# Designing a nanobody against a carboxypeptidase regulatory-like domain

The target is a carboxypeptidase regulatory-like domain-containing protein from Flavobacteriia bacterium 40-80, and the binder is a nanobody (VHH).

Target sequence: MKSSNKYILFVLVFVVAFFTGCKPKKDTVAKIYVYNNTNKVIPECRVVLWGKASPDGKGQENVVIYETAYTNSAGEAVFYFSELYQKGMAGVAILNIEAKKGNYNGSGIIKVEEEITNEATVYIAP

Starting nanobody: QVQLVESGGGLVQPGRSLRLSCAASGYTLSGEIVAWYRQAPGKQRELVASIFSNDRTYYADSVKGRFTISRDNGKNTVYLQMNSLKPEDTAVYYCNVVLDDYWGQGTQVTVSS

Folding the sequences together gives this model.
Amino acid sequence: MKSSNKYILFVLVFVVAFFTGCKPKKDTVAKIYVYNNTNKVIPECRVVLWGKASPDGKGQENVVIYETAYTNSAGEAVFYFSELYQKGMAGVAILNIEAKKGNYNGSGIIKVEEEITNEATVYIAP
Amino acid sequence: QVQLVESGGGLVQPGRSLRLSCAASGYTLSGEIVAWYRQAPGKQRELVASIFSNDRTYYADSVKGRFTISRDNGKNTVYLQMNSLKPEDTAVYYCNVVLDDYWGQGTQVTVSS
Repeated sequence: MKSSNKYILFVLVFVVAFFTGCKPKKDTVAKIYVYNNTNKVIPECRVVLWGKASPDGKGQENVVIYETAYTNSAGEAVFYFSELYQKGMAGVAILNIEAKKGNYNGSGIIKVEEEITNEATVYIAP
Repeated sequence: QVQLVESGGGLVQPGRSLRLSCAASGYTLSGEIVAWYRQAPGKQRELVASIFSNDRTYYADSVKGRFTISRDNGKNTVYLQMNSLKPEDTAVYYCNVVLDDYWGQGTQVTVSS
């Protein structure tokens, strides 16, 4: 009975450790809020995120990021990067933000970390 | 009133060169983000090259070292010089003003022996 208990204990520990190690991957998201100089949200504003991201930041080939979207009625442009991070990439990307509606424009940067919703605000002006 | 007109496409043999032009009317390209995209039959449109407001350039890996994007502000025109052309470069090439989301009609490039 002692050897059977040891097997049951090892199996339970192995199953628990294996099960707790299999977390679903969360989406990597960037959300850009666009406002004017009076703090009003700006819908239908074109937003571009661009830059290079290195999976580990050392000696590996950079992944190029170039994504566009319009802001929604709440002034939010949402970008999904889960495909890049599905390849097992780890790290941080610093991306340039460019935003424009009519003759109003603005720029900024966003730090993108995997498996979270990353947020940044851009103000546009004439 | 804004028009982007691509030109310079055609049929060429592998290893040859073409220069595409994107001329704008009713819109000033100087200082704008301008991109070239391409779309092959049955495929999604893909970014090929971009010139940014600070004149930095970006190239897709598939064209890096062979294609060059440039801007001539005096002619209000953006170019794509395409060297060492391959059959897989066959596509319709589109000019895009990225932040105002203007598109041209496209120009066909066919690389075939």

The site lies mostly on β-strands, where the target presents nonpolar V48 and V64, aromatic W50, Y66 and Y70, and charged R46, K52, E98 and K100. Numbering is sequential along each chain and follows no antibody scheme. All structures and effects on binding here are computed, not measured.

Each step makes one or more replacements in the current lead, the best design so far, and is compared with it. At first, that is the starting nanobody.

## Step 1: V98→F

V98→F, in the binder's CDR3, reduces predicted binding. The valine rests against target Y66 while its backbone hydrogen-bonds to target R46. The variant has no reliable modelled pose, so its contacts are unknown, but a phenyl ring may be too bulky here.

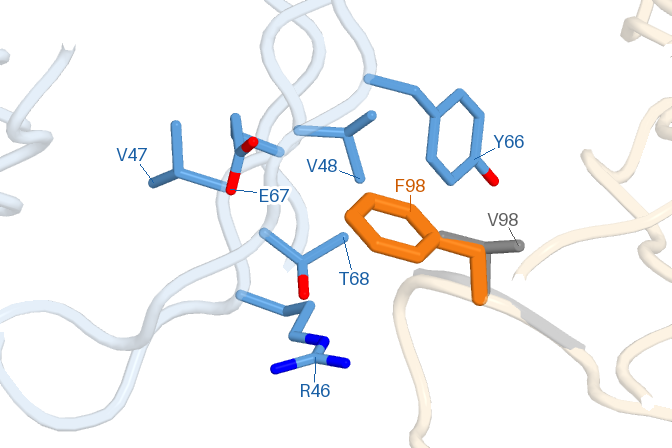
V98→F overlaid on the earlier pose near target R46, V48 and Y66, with the old side chain gray, the new one orange and target residues blue. These views use one predicted model apiece and draw its polar contacts as dashes; the text counts only contacts that most of the models share.

## Step 2: I33→L + L99→P

Together, I33→L + L99→P are expected to hurt. Binder I33, in CDR1, touches target E98, and binder L99, in CDR3, lies against target V48, E98 and K100. No convincing pose emerges. Proline would shorten the reach of position 99, but either replacement could be responsible.

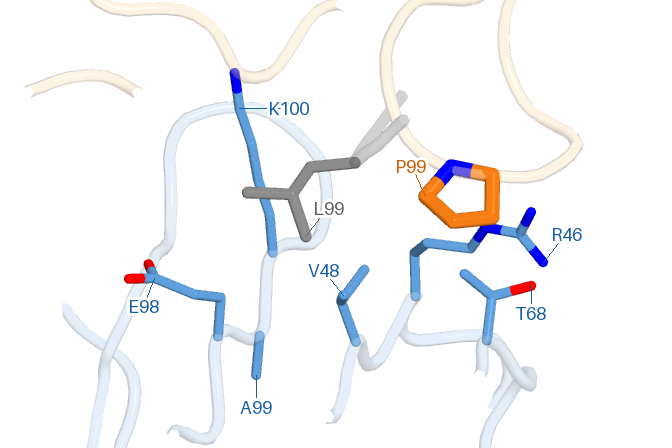
L99→P overlaid on the earlier pose near target V48, E98 and K100.

## Step 3: V98→W

Predicted binding falls with V98→W. Tryptophan is larger still than phenylalanine, and again the complex cannot be placed with confidence. This suggests limited room where the valine meets target Y66.

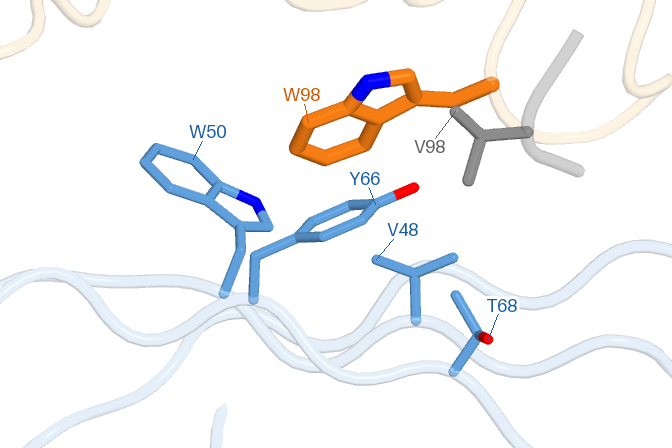
V98→W with target V48, W50, Y66 and T68.

## Step 4: D100→W

D100→W, in CDR3, is expected to hurt. The binder's aspartate lies against target K100 and forms a salt bridge with it. The variant's pose is uncertain, but a neutral indole cannot supply that charge pairing, which may explain the result.

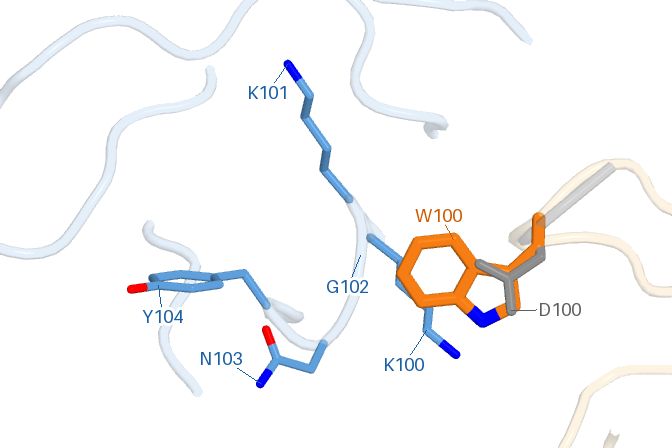
D100→W overlaid on the earlier pose near target K100, K101 and G102.

## Step 5: V98→P

With V98→P, predicted binding is reduced. Proline is about the size of valine but constrains the backbone, which here hydrogen-bonds to target R46. With no trustworthy pose, the cause remains open.

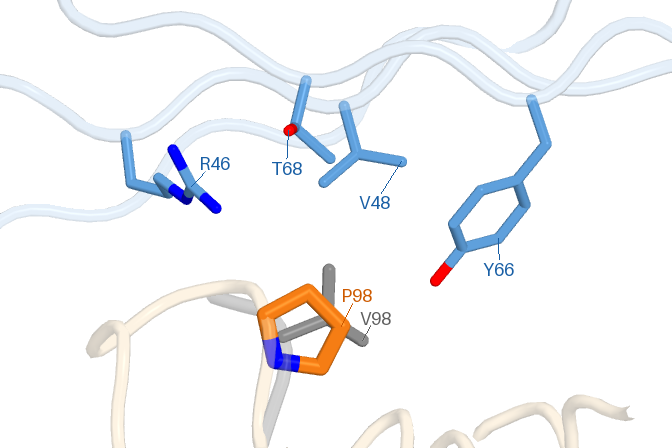
V98→P overlaid on the earlier pose near target R46, V48 and Y66.

## Step 6: Y58→H

Y58→H, in CDR2, lowers predicted binding. The binder's tyrosine packs against target V64, and the variant yields no dependable pose. A smaller, more polar ring is plausibly a poorer partner for valine. The starting design remains the current lead.

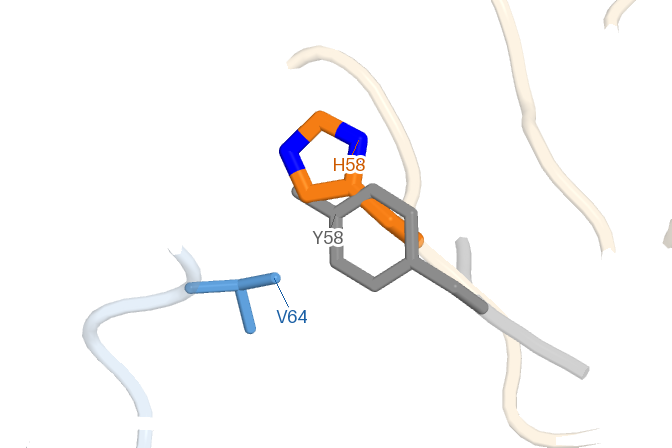
Y58→H with target V64.

## Step 7: F52→M + S53→K

Predicted binding improves with F52→M + S53→K, both in CDR2. Methionine keeps phenylalanine's contacts with target W50 and Y66. Where serine only grazed target E98, lysine lies along it and forms a salt bridge. Binder R56 also gains contact with target W50, and binder Y58 with target Y66, while binder V98 loses its contact with that tyrosine.

The salt bridge is an appealing explanation, but neither replacement is tested alone. Both enter the current lead.

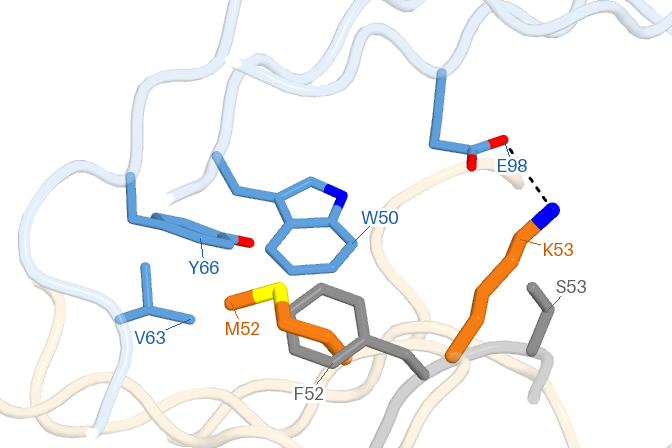
F52→M + S53→K with target W50, Y66 and E98.

## Step 8: S50→A

S50→A, in CDR2, is expected to help and is carried forward. In the current lead, the serine both touches and hydrogen-bonds to target Y66. Alanine keeps only the packing. Perhaps that hydrogen bond does not repay the cost of taking a hydroxyl out of water, so a methyl group suits the spot better.

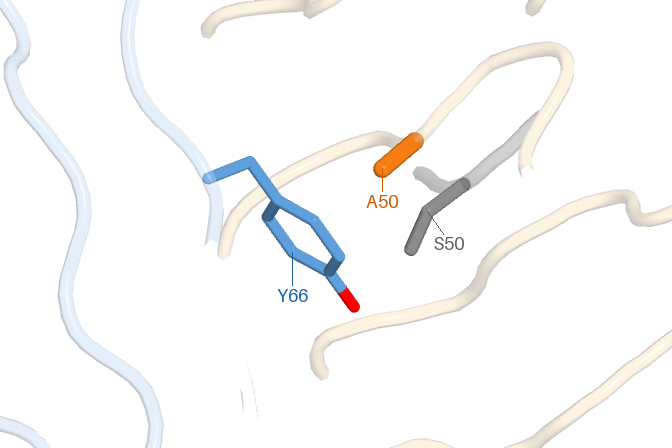
S50→A with target Y66.

## Step 9: Y58→S

Y58→S sharply reduces predicted binding. The binder's tyrosine now covers target V63, V64 and Y66, whereas serine only brushes V64 and Y66. As with histidine, a smaller and more polar side chain seems to serve this hydrophobic patch poorly.

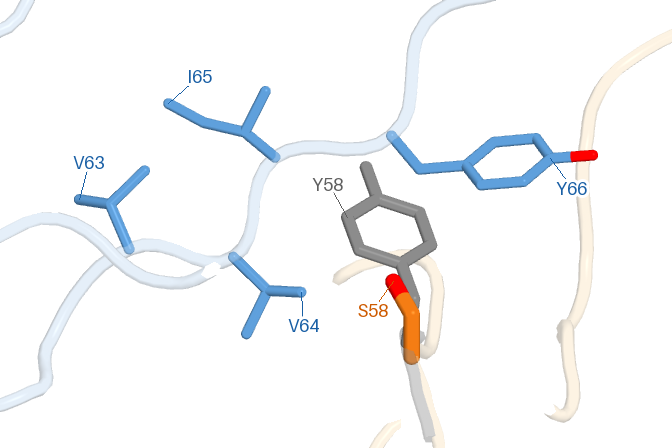
Y58→S with target V63, V64 and Y66.

## Step 10: D101→L

D101→L, in CDR3, is expected to hurt greatly. The binder's aspartate hydrogen-bonds to target Y70 in the current lead, and in the starting design it also pairs with target R46. Leucine can do neither, a likely reason for the drop, although no reliable pose is available to check.

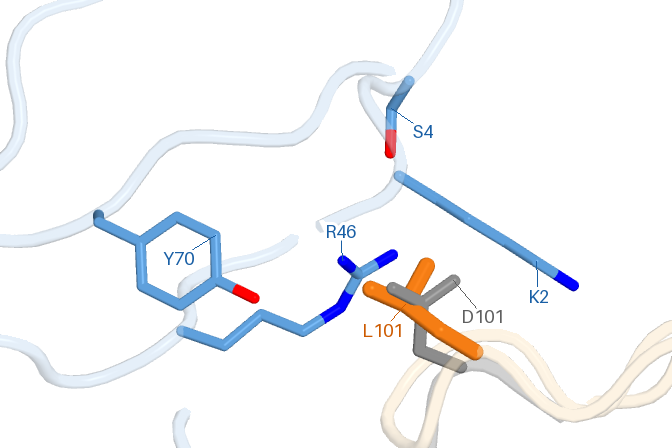
D101→L with target R46 and Y70.

## Step 11: I33→E + Y59→Q

Predicted binding is reduced by I33→E + Y59→Q. Binder position 33 goes from packing against target E98 to placing a negative charge beside it. The salt bridge from binder K53 to that glutamate disappears, and binder R56 comes near the similarly charged target K52. Position 59, in CDR2, makes no lasting target contact before or after. Repulsion at position 33 is the likelier cause, though it is not isolated.

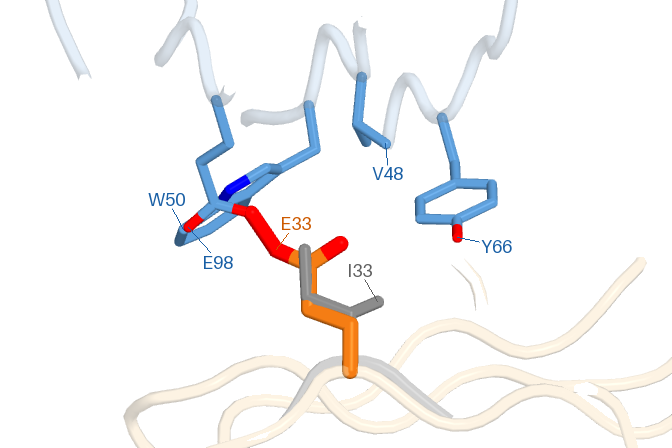
I33→E with target V48, W50, Y66 and E98.

## Step 12: V98→F

Made in the current lead, V98→F strongly reduces predicted binding. The valine again touches target Y66 and holds its backbone hydrogen bond to target R46, while the variant has no convincing pose. The CDR2 replacements appear not to have made room for an aromatic ring.

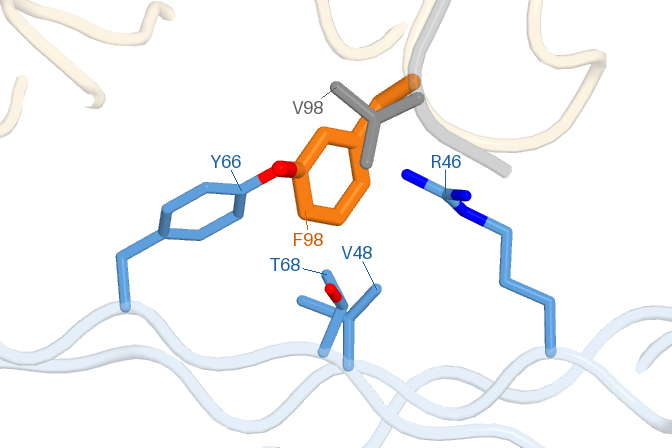
V98→F with target R46, V48, Y66 and T68.

## Step 13: Y58→L

Y58→L improves predicted binding and joins the current lead. Leucine keeps contact with target V64 and Y66 and exchanges target V63 for W50. The pose shifts: binder framework residue Y37 hydrogen-bonds to target Y66, binder L99 reaches target R46, and binder M52 leaves target Y66.

Set beside histidine and serine, leucine suggests that this position needs hydrophobic bulk but no ring. Some of the gain may come from the shift.

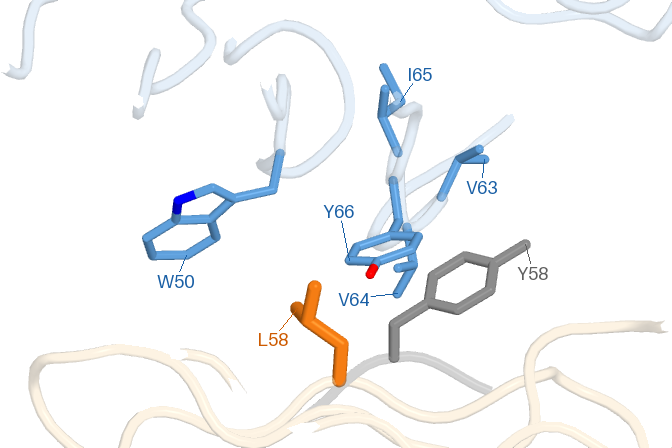
Y58→L with target W50, V64 and Y66.

## Step 14: V98→P

In this background, V98→P is expected to help, and it is kept. Proline preserves the backbone hydrogen bond to target R46 and packs against target V48 instead of Y66. Binder I33 also reaches target V48, binder M52 returns to target Y66, and binder L99 gains target A99. The hydrogen bond from binder Y37 is lost.

The same replacement reduced predicted binding in step 5. The intervening replacements and shifted pose may now suit proline's rigid ring, so a replacement's value can depend on its surroundings.

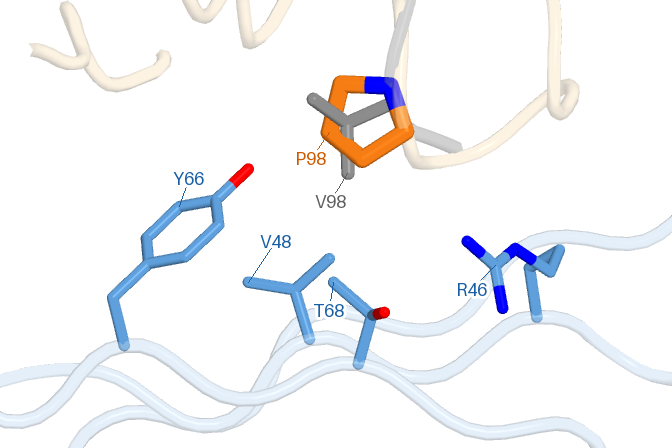
V98→P with target R46, V48 and Y66.

## Step 15: D100→Y + D101→K

A large drop in predicted binding follows D100→Y + D101→K. In the current lead, binder D100 forms a salt bridge with target K100, while binder D101 forms one with target R46 and hydrogen-bonds to target Y70. The variant's pose is uncertain. Removing both acids and adding a positive charge probably suits this basic patch badly, though the two effects cannot be separated.

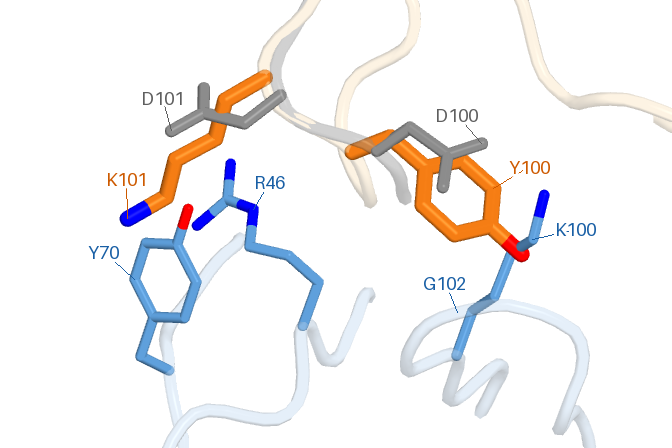
D100→Y + D101→K overlaid on the earlier pose near target R46, Y70 and K100.

## Step 16: K53→S + L99→I

K53→S + L99→I are expected to hurt considerably. Binder K53 pairs with target E98, and binder L99 nestles among target R46, V48, E98, A99 and K100. Serine gives up the charge, and isoleucine branches closer to the backbone, which may disturb the fit. No dependable pose results, and either replacement could be responsible.

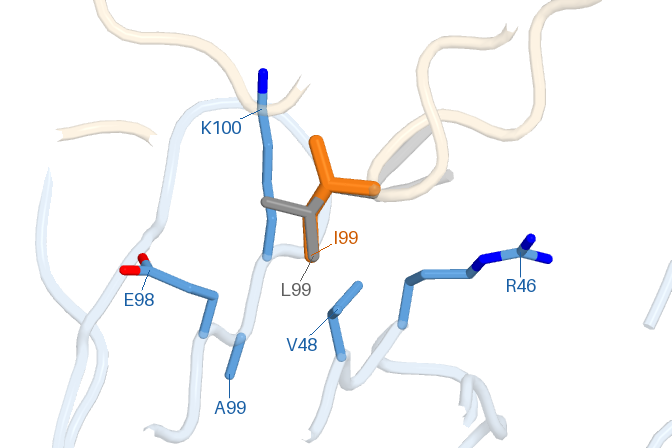
L99→I with target R46, V48, E98, A99 and K100.

## The final design and what the target wants

The best design is the one from step 14, carrying S50→A + F52→M + S53→K + Y58→L + V98→P. Its predicted binding is much improved over the start, and its interface is modelled with confidence.

Final nanobody: QVQLVESGGGLVQPGRSLRLSCAASGYTLSGEIVAWYRQAPGKQRELVAAIMKNDRTLYADSVKGRFTISRDNGKNTVYLQMNSLKPEDTAVYYCNVPLDDYWGQGTQVTVSS

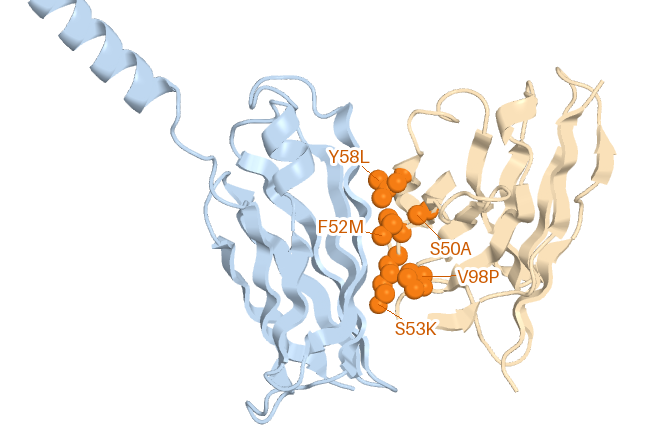
The whole final complex, with the target pale blue, the binder pale orange and side chains that differ from the start as orange spheres.

The predictions favor nonpolar cover over target W50, V64 and Y66. The binder supplies it with small A50, flexible M52, the larger aliphatic L58 and framework L47. Around target V48, they favor I33, L99 and a compact residue at binder position 98, with proline preferred only in the later background.

They also favor matched charges: binder D100 against target K100, and binder D101 against target R46 and Y70. Binder K53 complements target E98, although it and M52, like I33 and L99, are only ever changed alongside another residue.

The modelled outcomes argue against aromatic bulk at binder position 98, smaller polar residues at 58, loss of either CDR3 aspartate and, less certainly, an acid at 33 facing target E98.